# Mutating a minibinder against a Kordia glycoside hydrolase family 13 protein

The target is a glycoside hydrolase family 13 N-terminal domain-containing protein from Kordia.

Target sequence: MKQLKIIVATLVLFSIASCVQETHEKSITFKVDMNAIDNAQNVGMKGNFTNPSWQKMIPLTDENNDGIYEVTIRRKTASNAIQFKFVNQNEHYELRDQPNRSLKLEYKPQTITYETIFDVKEATITTK

Starting binder sequence: MEKIKFTVENEKGKLKIVVKRDEEKGIWKVTIYDEDGEYIVMNLSTKKSQLIEEVKKKVKIILQ

Backbone model:
Amino acid sequence: MKQLKIIVATLVLFSIASCVQETHEKSITFKVDMNAIDNAQNVGMKGNFTNPSWQKMIPLTDENNDGIYEVTIRRKTASNAIQFKFVNQNEHYELRDQPNRSLKLEYKPQTITYETIFDVKEATITTK
Amino acid sequence: MEKIKFTVENEKGKLKIVVKRDEEKGIWKVTIYDEDGEYIVMNLSTKKSQLIEEVKKKVKIILQ
């Protein structure tokens, strides 16, 4: 009976490890149009998907100087949504007194592009 | 192919940075990895002489 107890315990450990690997890769490109903003500097985003939540600013850049700032975030997650806002000048949040932006995530690998205008809640979301 | 790697660490975390030249687009691709292997990508057109200082500024913002 001693060998049976060892075999059962080993099988349970393998089963538990298998159950915790249901994350999916997300590649999310964020694009925010800052052309209506007089002084776009230190453009970034904050959201509930960082650790600590809402504390970490992720910078966006405008390498072609067209006023559209972007960043791509690659992560593995089982989350069904993220909440976020864009910021100007390190900490001036958009959409004052309005709800946070929300992006729904599906339970599969996704490549997503989220395009919007600073202070405009509507966005164009493209999923491949 | 030009490639620069370095690490930045403080009490808030440790990030590994890889900077590559994208010759076709004439830009710098900056990839910033955390300790779990998740990462962000940003592109810069900064002059090479100012590139590392600009990258360090972005990284320090993430780590604050």

All structures and binding effects described here come from computation rather than measurement.

(1) The I62Y mutant is likely to bind less avidly than the running best, here the starting design. On the binder's helix, Ile62 rests against target Lys56 and Pro59. Tyrosine keeps both contacts and adds target Ile58, while binder Glu38 gains a salt bridge to target Arg75 and binder Ile40 reaches target Val71. These added contacts do not explain the loss, and Ile62 stays.

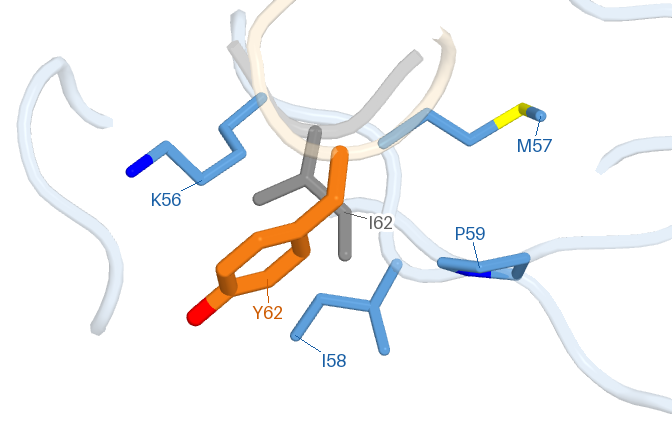
I62Y beside target Lys56, Ile58 and Pro59, with the old side chain gray, the new one orange and target residues blue. Here and below, any dashes link polar atoms that lie close in one sampled model; the discussion ignores those that don't recur across predictions.

(2) The sequence containing K58Q is predicted to bind far more loosely. Binder Lys58, also on the helix, lies against target Pro59, and with glutamine no reliable complex emerges. Lysine's long chain or its charge may matter, though this contact alone hardly explains so large a loss.

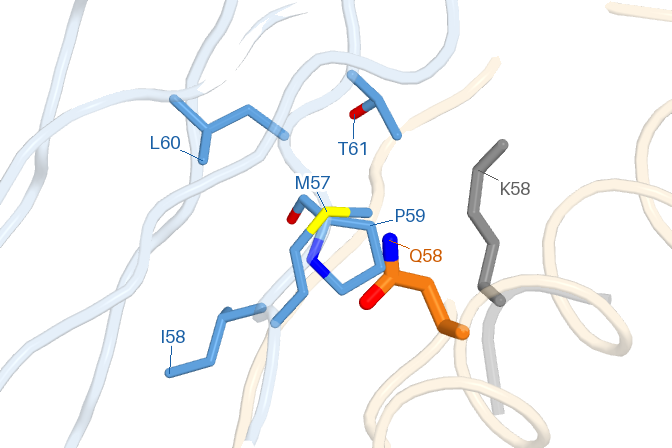
K58Q overlaid on the earlier pose, near target Met57 through Thr61.

(3) With G13E, predicted affinity improves. Gly13, in a binder loop, has no lasting contact with the target, whereas glutamate forms a salt bridge to target Lys56. The new charge pair probably supplies the gain, and this mutant becomes the running best.

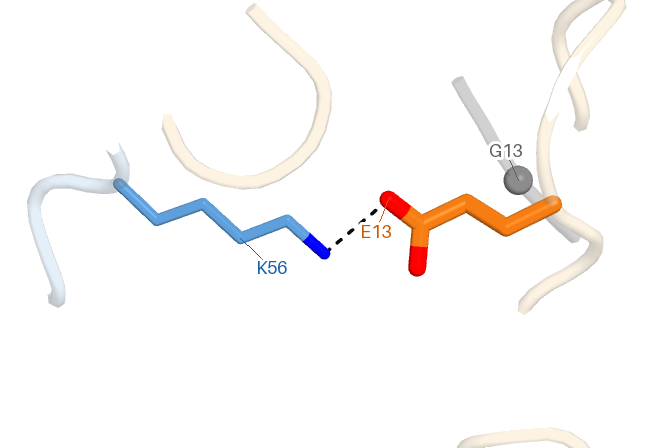
G13E beside target Lys56.

(4) Following E13R+E38R+L44F, computed affinity falls sharply. In the running best, binder Glu13 and Glu38 pair with target Lys56 and Arg75, and binder Leu44 touches target Thr61. The mutant cannot be placed with confidence. Arginines facing positive residues plausibly cause repulsion, but their effect cannot be separated from that of the bulkier Phe44.

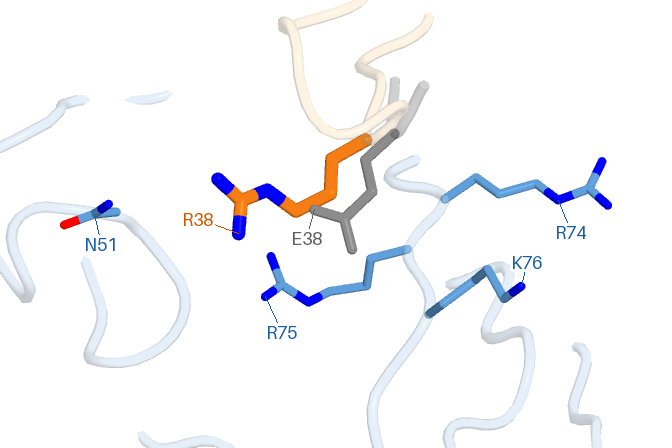
E38R overlaid on the earlier pose, near target Asn51, Arg74, Arg75 and Lys76.

(5) Introducing V41L+N43L+K58R is expected to lower affinity greatly. Val41 and Asn43, on the binder's fourth strand, use their backbones to hydrogen-bond with target Thr72 and Thr61. The mutant has no dependable binding geometry. Losing a strand-favoring valine could disturb this pairing, or arginine could fit poorly against target Pro59.

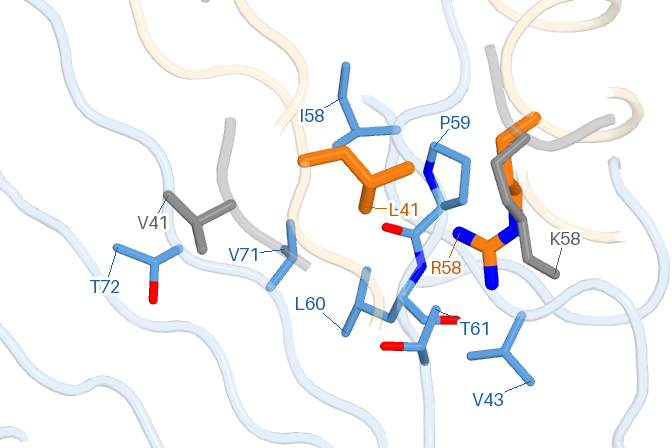
K58R and V41L overlaid on the earlier pose, near target Pro59, Thr61, Val71 and Thr72.

(6) For Y39V+M42D+K48E, the prediction is much weaker binding. Binder Tyr39 lies along target Arg74 and hydrogen-bonds to it, binder Met42 covers target Pro59 and Thr61, and binder Lys48 has no stable partner on the target. No convincing complex forms. Placing a charged aspartate against proline is one possible cost, though no mutation is isolated.

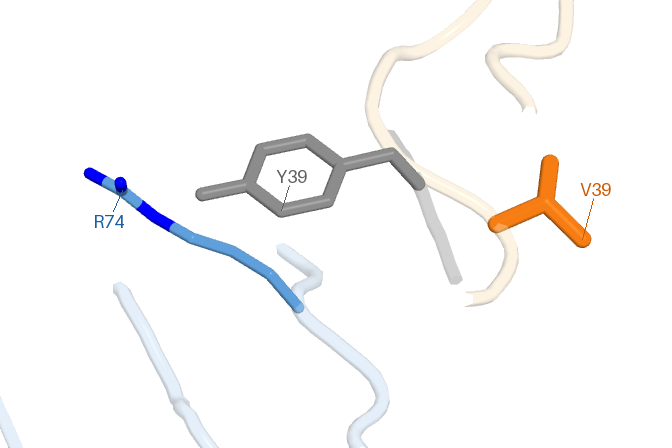
Y39V overlaid on the earlier pose, beside target Arg74.

(7) The I27M+S45V+K58I mutant is likely to bind far less avidly than the running best. Binder Ile27 and Ser45 both touch target Glu63, and the serine hydrogen-bonds to its backbone. The mutant's placement is uncertain. Valine has no hydroxyl to offer, and replacing binder Lys58 may again contribute.

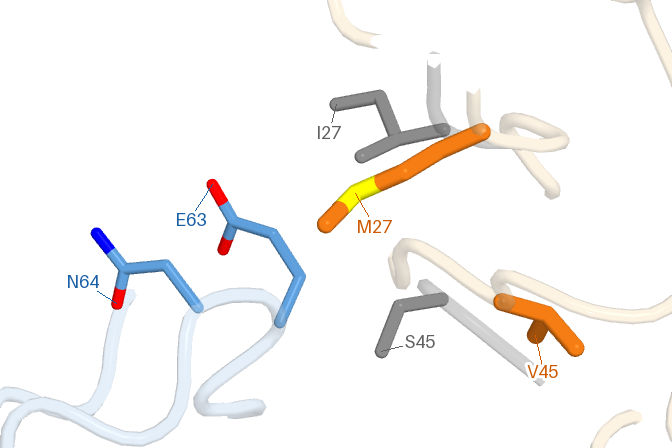
I27M and S45V overlaid on the earlier pose, near target Glu63 and Asn64.

(8) The sequence containing M42F is predicted to bind more loosely. Phenylalanine keeps methionine's contact with target Thr61 but loses target Pro59, as does binder Ile61. The rigid ring probably fits this spot less well than a flexible aliphatic chain.

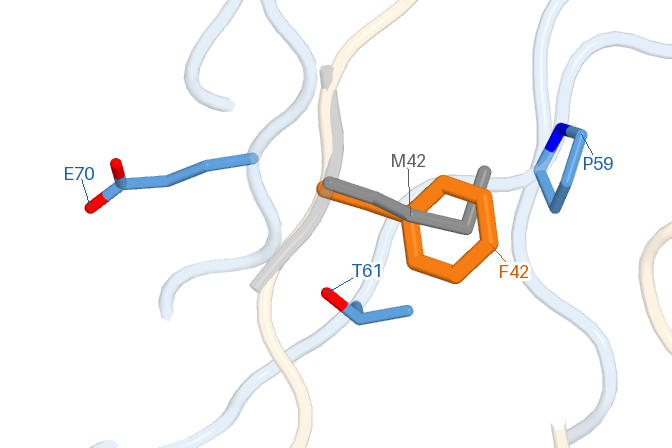
M42F near target Pro59, Thr61 and Glu70.

(9) With E13D, modelled affinity worsens. Both acids form the salt bridge to target Lys56, so the contacts alone do not explain the difference. The longer glutamate may reach its partner with less strain, and it stays in the binder.

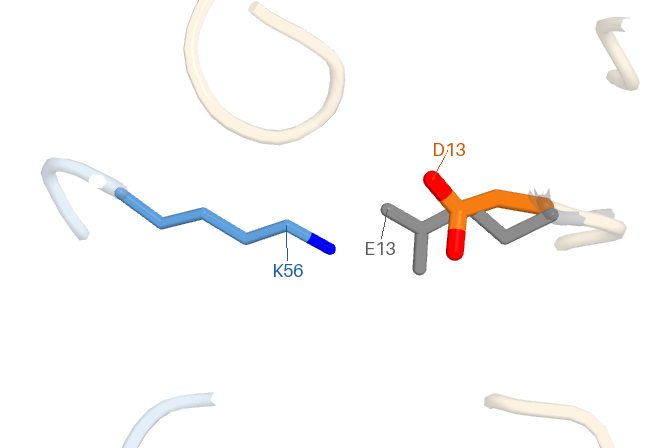
E13D beside target Lys56.

(10) Following K58S, computed affinity drops steeply. Serine is much shorter than the lysine that lies against target Pro59, and no trustworthy arrangement is found. Like glutamine, it removes both the positive charge and some hydrocarbon length, so either could be responsible.

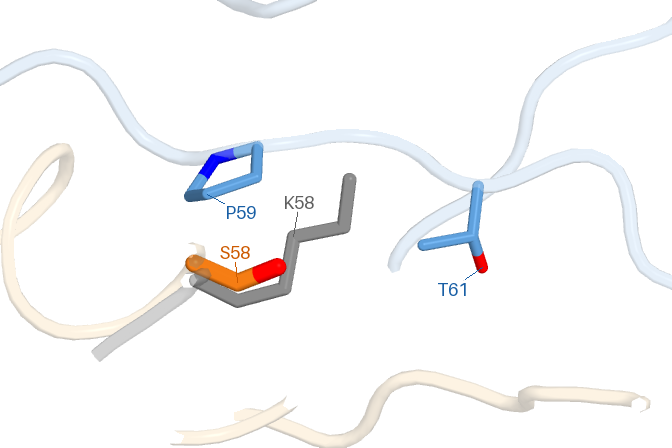
K58S overlaid on the earlier pose, near target Pro59 and Thr61.

(11) Introducing E38D is expected to increase affinity. On the binder's fourth strand, aspartate still touches target Arg75 and hydrogen-bonds to the backbone of target Lys76, but lacks glutamate's salt bridge to Arg75. The contacts do not account for the gain, although a shorter chain may give up less freedom on binding. Asp38 joins Glu13 in the running best.

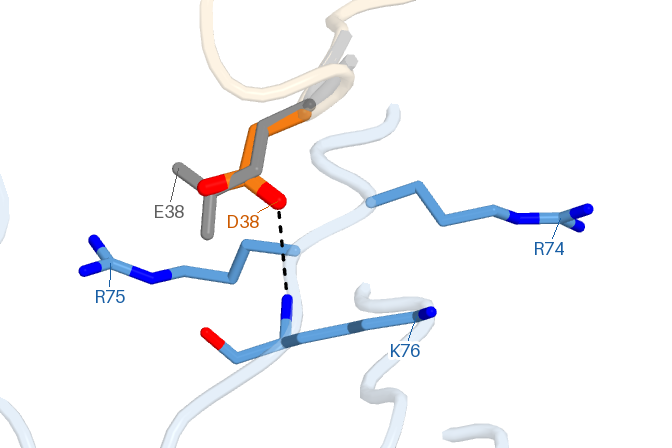
E38D near target Arg74, Arg75 and Lys76.

(12) For I40A+L44F+K58Q, predicted binding is greatly weakened. Binder Ile40 sits against target Ile58 and Ile73, a hydrophobic patch that alanine would cover poorly, and binder Leu44 meets target Thr61. The mutant finds no reliable position. Because K58Q alone is already very damaging, this says little about the other two mutations.

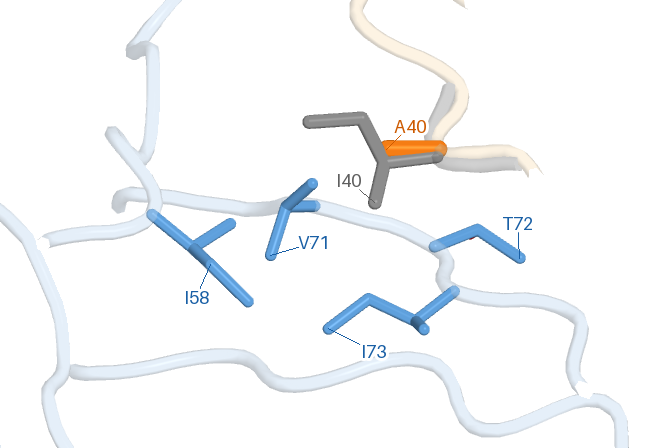
I40A near target Ile58, Val71, Thr72 and Ile73.

(13) The M42L mutant is likely to bind about as well as the running best. Leucine keeps target Pro59 and Thr61 and adds target Val71, which binder Ile40 now also touches. Binder Ile61, however, loses target Pro59. These shifts may cancel out, and the running best keeps Met42.

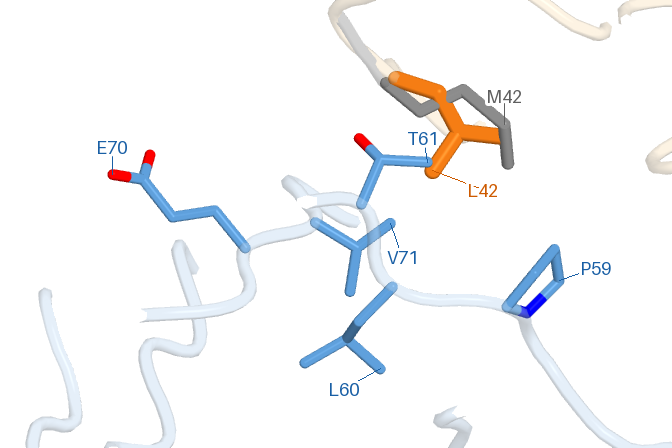
M42L near target Pro59, Thr61 and Val71.

(14) The sequence containing E13G+D38E+I62V is predicted to bind much more loosely. Glycine loses the salt bridge to target Lys56, glutamate regains one to target Arg75, and valine preserves the contact with target Pro59. Undoing two favorable mutations probably explains much of the loss, while valine's share is unknown.

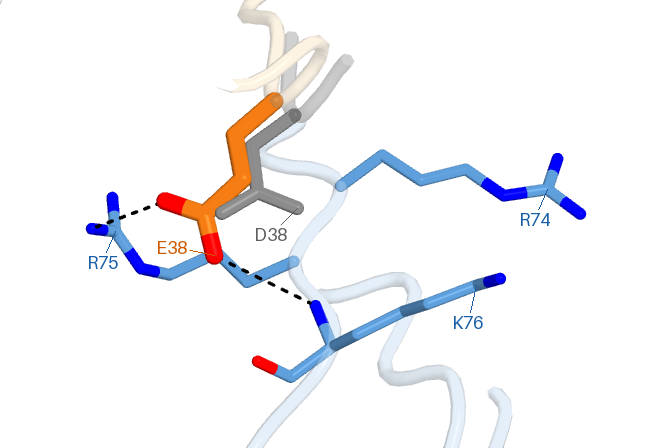
D38E near target Arg74, Arg75 and Lys76.

(15) With E13D+Y39D+K57E, modelled affinity worsens greatly. Beforehand, binder Glu13 pairs with target Lys56, binder Tyr39 lies along target Arg74, and Lys57 on the binder's helix only grazes target Asn42. The mutant yields no credible complex. E13D is unfavorable alone, but the loss cannot be divided among the three mutations.

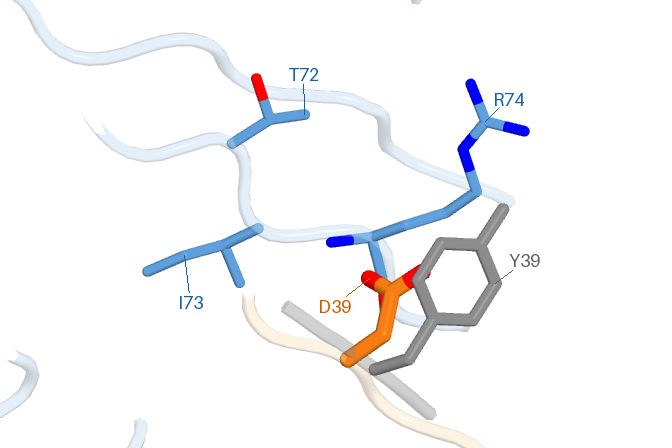
Y39D overlaid on the earlier pose, near target Thr72, Ile73 and Arg74.

(16) Following E35V+Y39D+M42L, computed affinity increases, making this the running best. Binder Asp39 keeps the backbone pairing and packing with target Arg74 and trades a hydrogen bond for a salt bridge. Binder Val35 brushes target Ile58, where glutamate has no steady contact, and binder Leu42 keeps target Pro59 while exchanging Thr61 for Val71. Binder Asp36 newly touches target Thr50 and Asn51, hydrogen-bonding to the latter's backbone. Meanwhile, binder Asp38 loses its bond to target Lys76, and binder Ile61 loses target Pro59. Since M42L alone is neutral, the gain may come from E35V, Y39D or the combination. Y39D also appears in mutant 15, so its companions seem to matter.

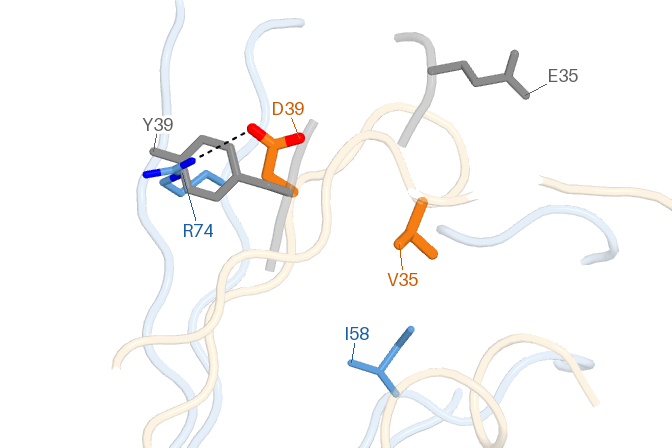
Y39D and E35V near target Arg74 and Ile58.

The best design overall carries G13E+E35V+E38D+Y39D+M42L. It is predicted to bind far better than the starting design, with a confidently modelled interface.

Final binder sequence: MEKIKFTVENEKEKLKIVVKRDEEKGIWKVTIYDVDGDDIVLNLSTKKSQLIEEVKKKVKIILQ

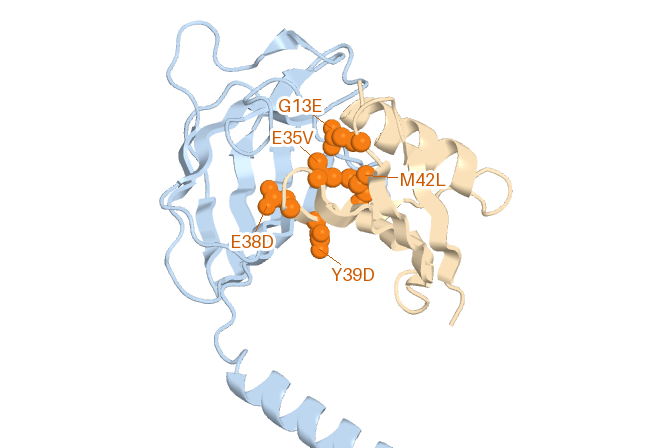
The whole final complex, with the target pale blue, the binder pale orange and side chains that differ from the start as orange spheres.

The predictions favor a binder strand whose backbone at positions 39, 41 and 43 hydrogen-bonds to target Arg74, Thr72 and Thr61. Aliphatic side chains suit the middle of this strand: Ile40 against target Ile58 and Ile73, and leucine or methionine at 42 against target Pro59. Binder Leu44 and Ser45 extend the interface to target Thr61 and Glu63, though they, like Ile40, are never changed alone. From the helix, Lys58, Ile61 and Ile62 cover target Met57 through Pro59.

Around this core, the predictions favor acids facing the target's basic residues. In the final complex, binder Glu13 and Asp36 form salt bridges with target Lys56, binder Asp38 with target Arg75, and binder Asp39 with target Arg74. Length matters as well as charge, with glutamate preferred at 13 and aspartate at 38. The predictions argue against replacing binder Lys58, against the aromatic rings tried at 42 and 62 and, less certainly, against positive charges at 13 and 38 or an acid at 42.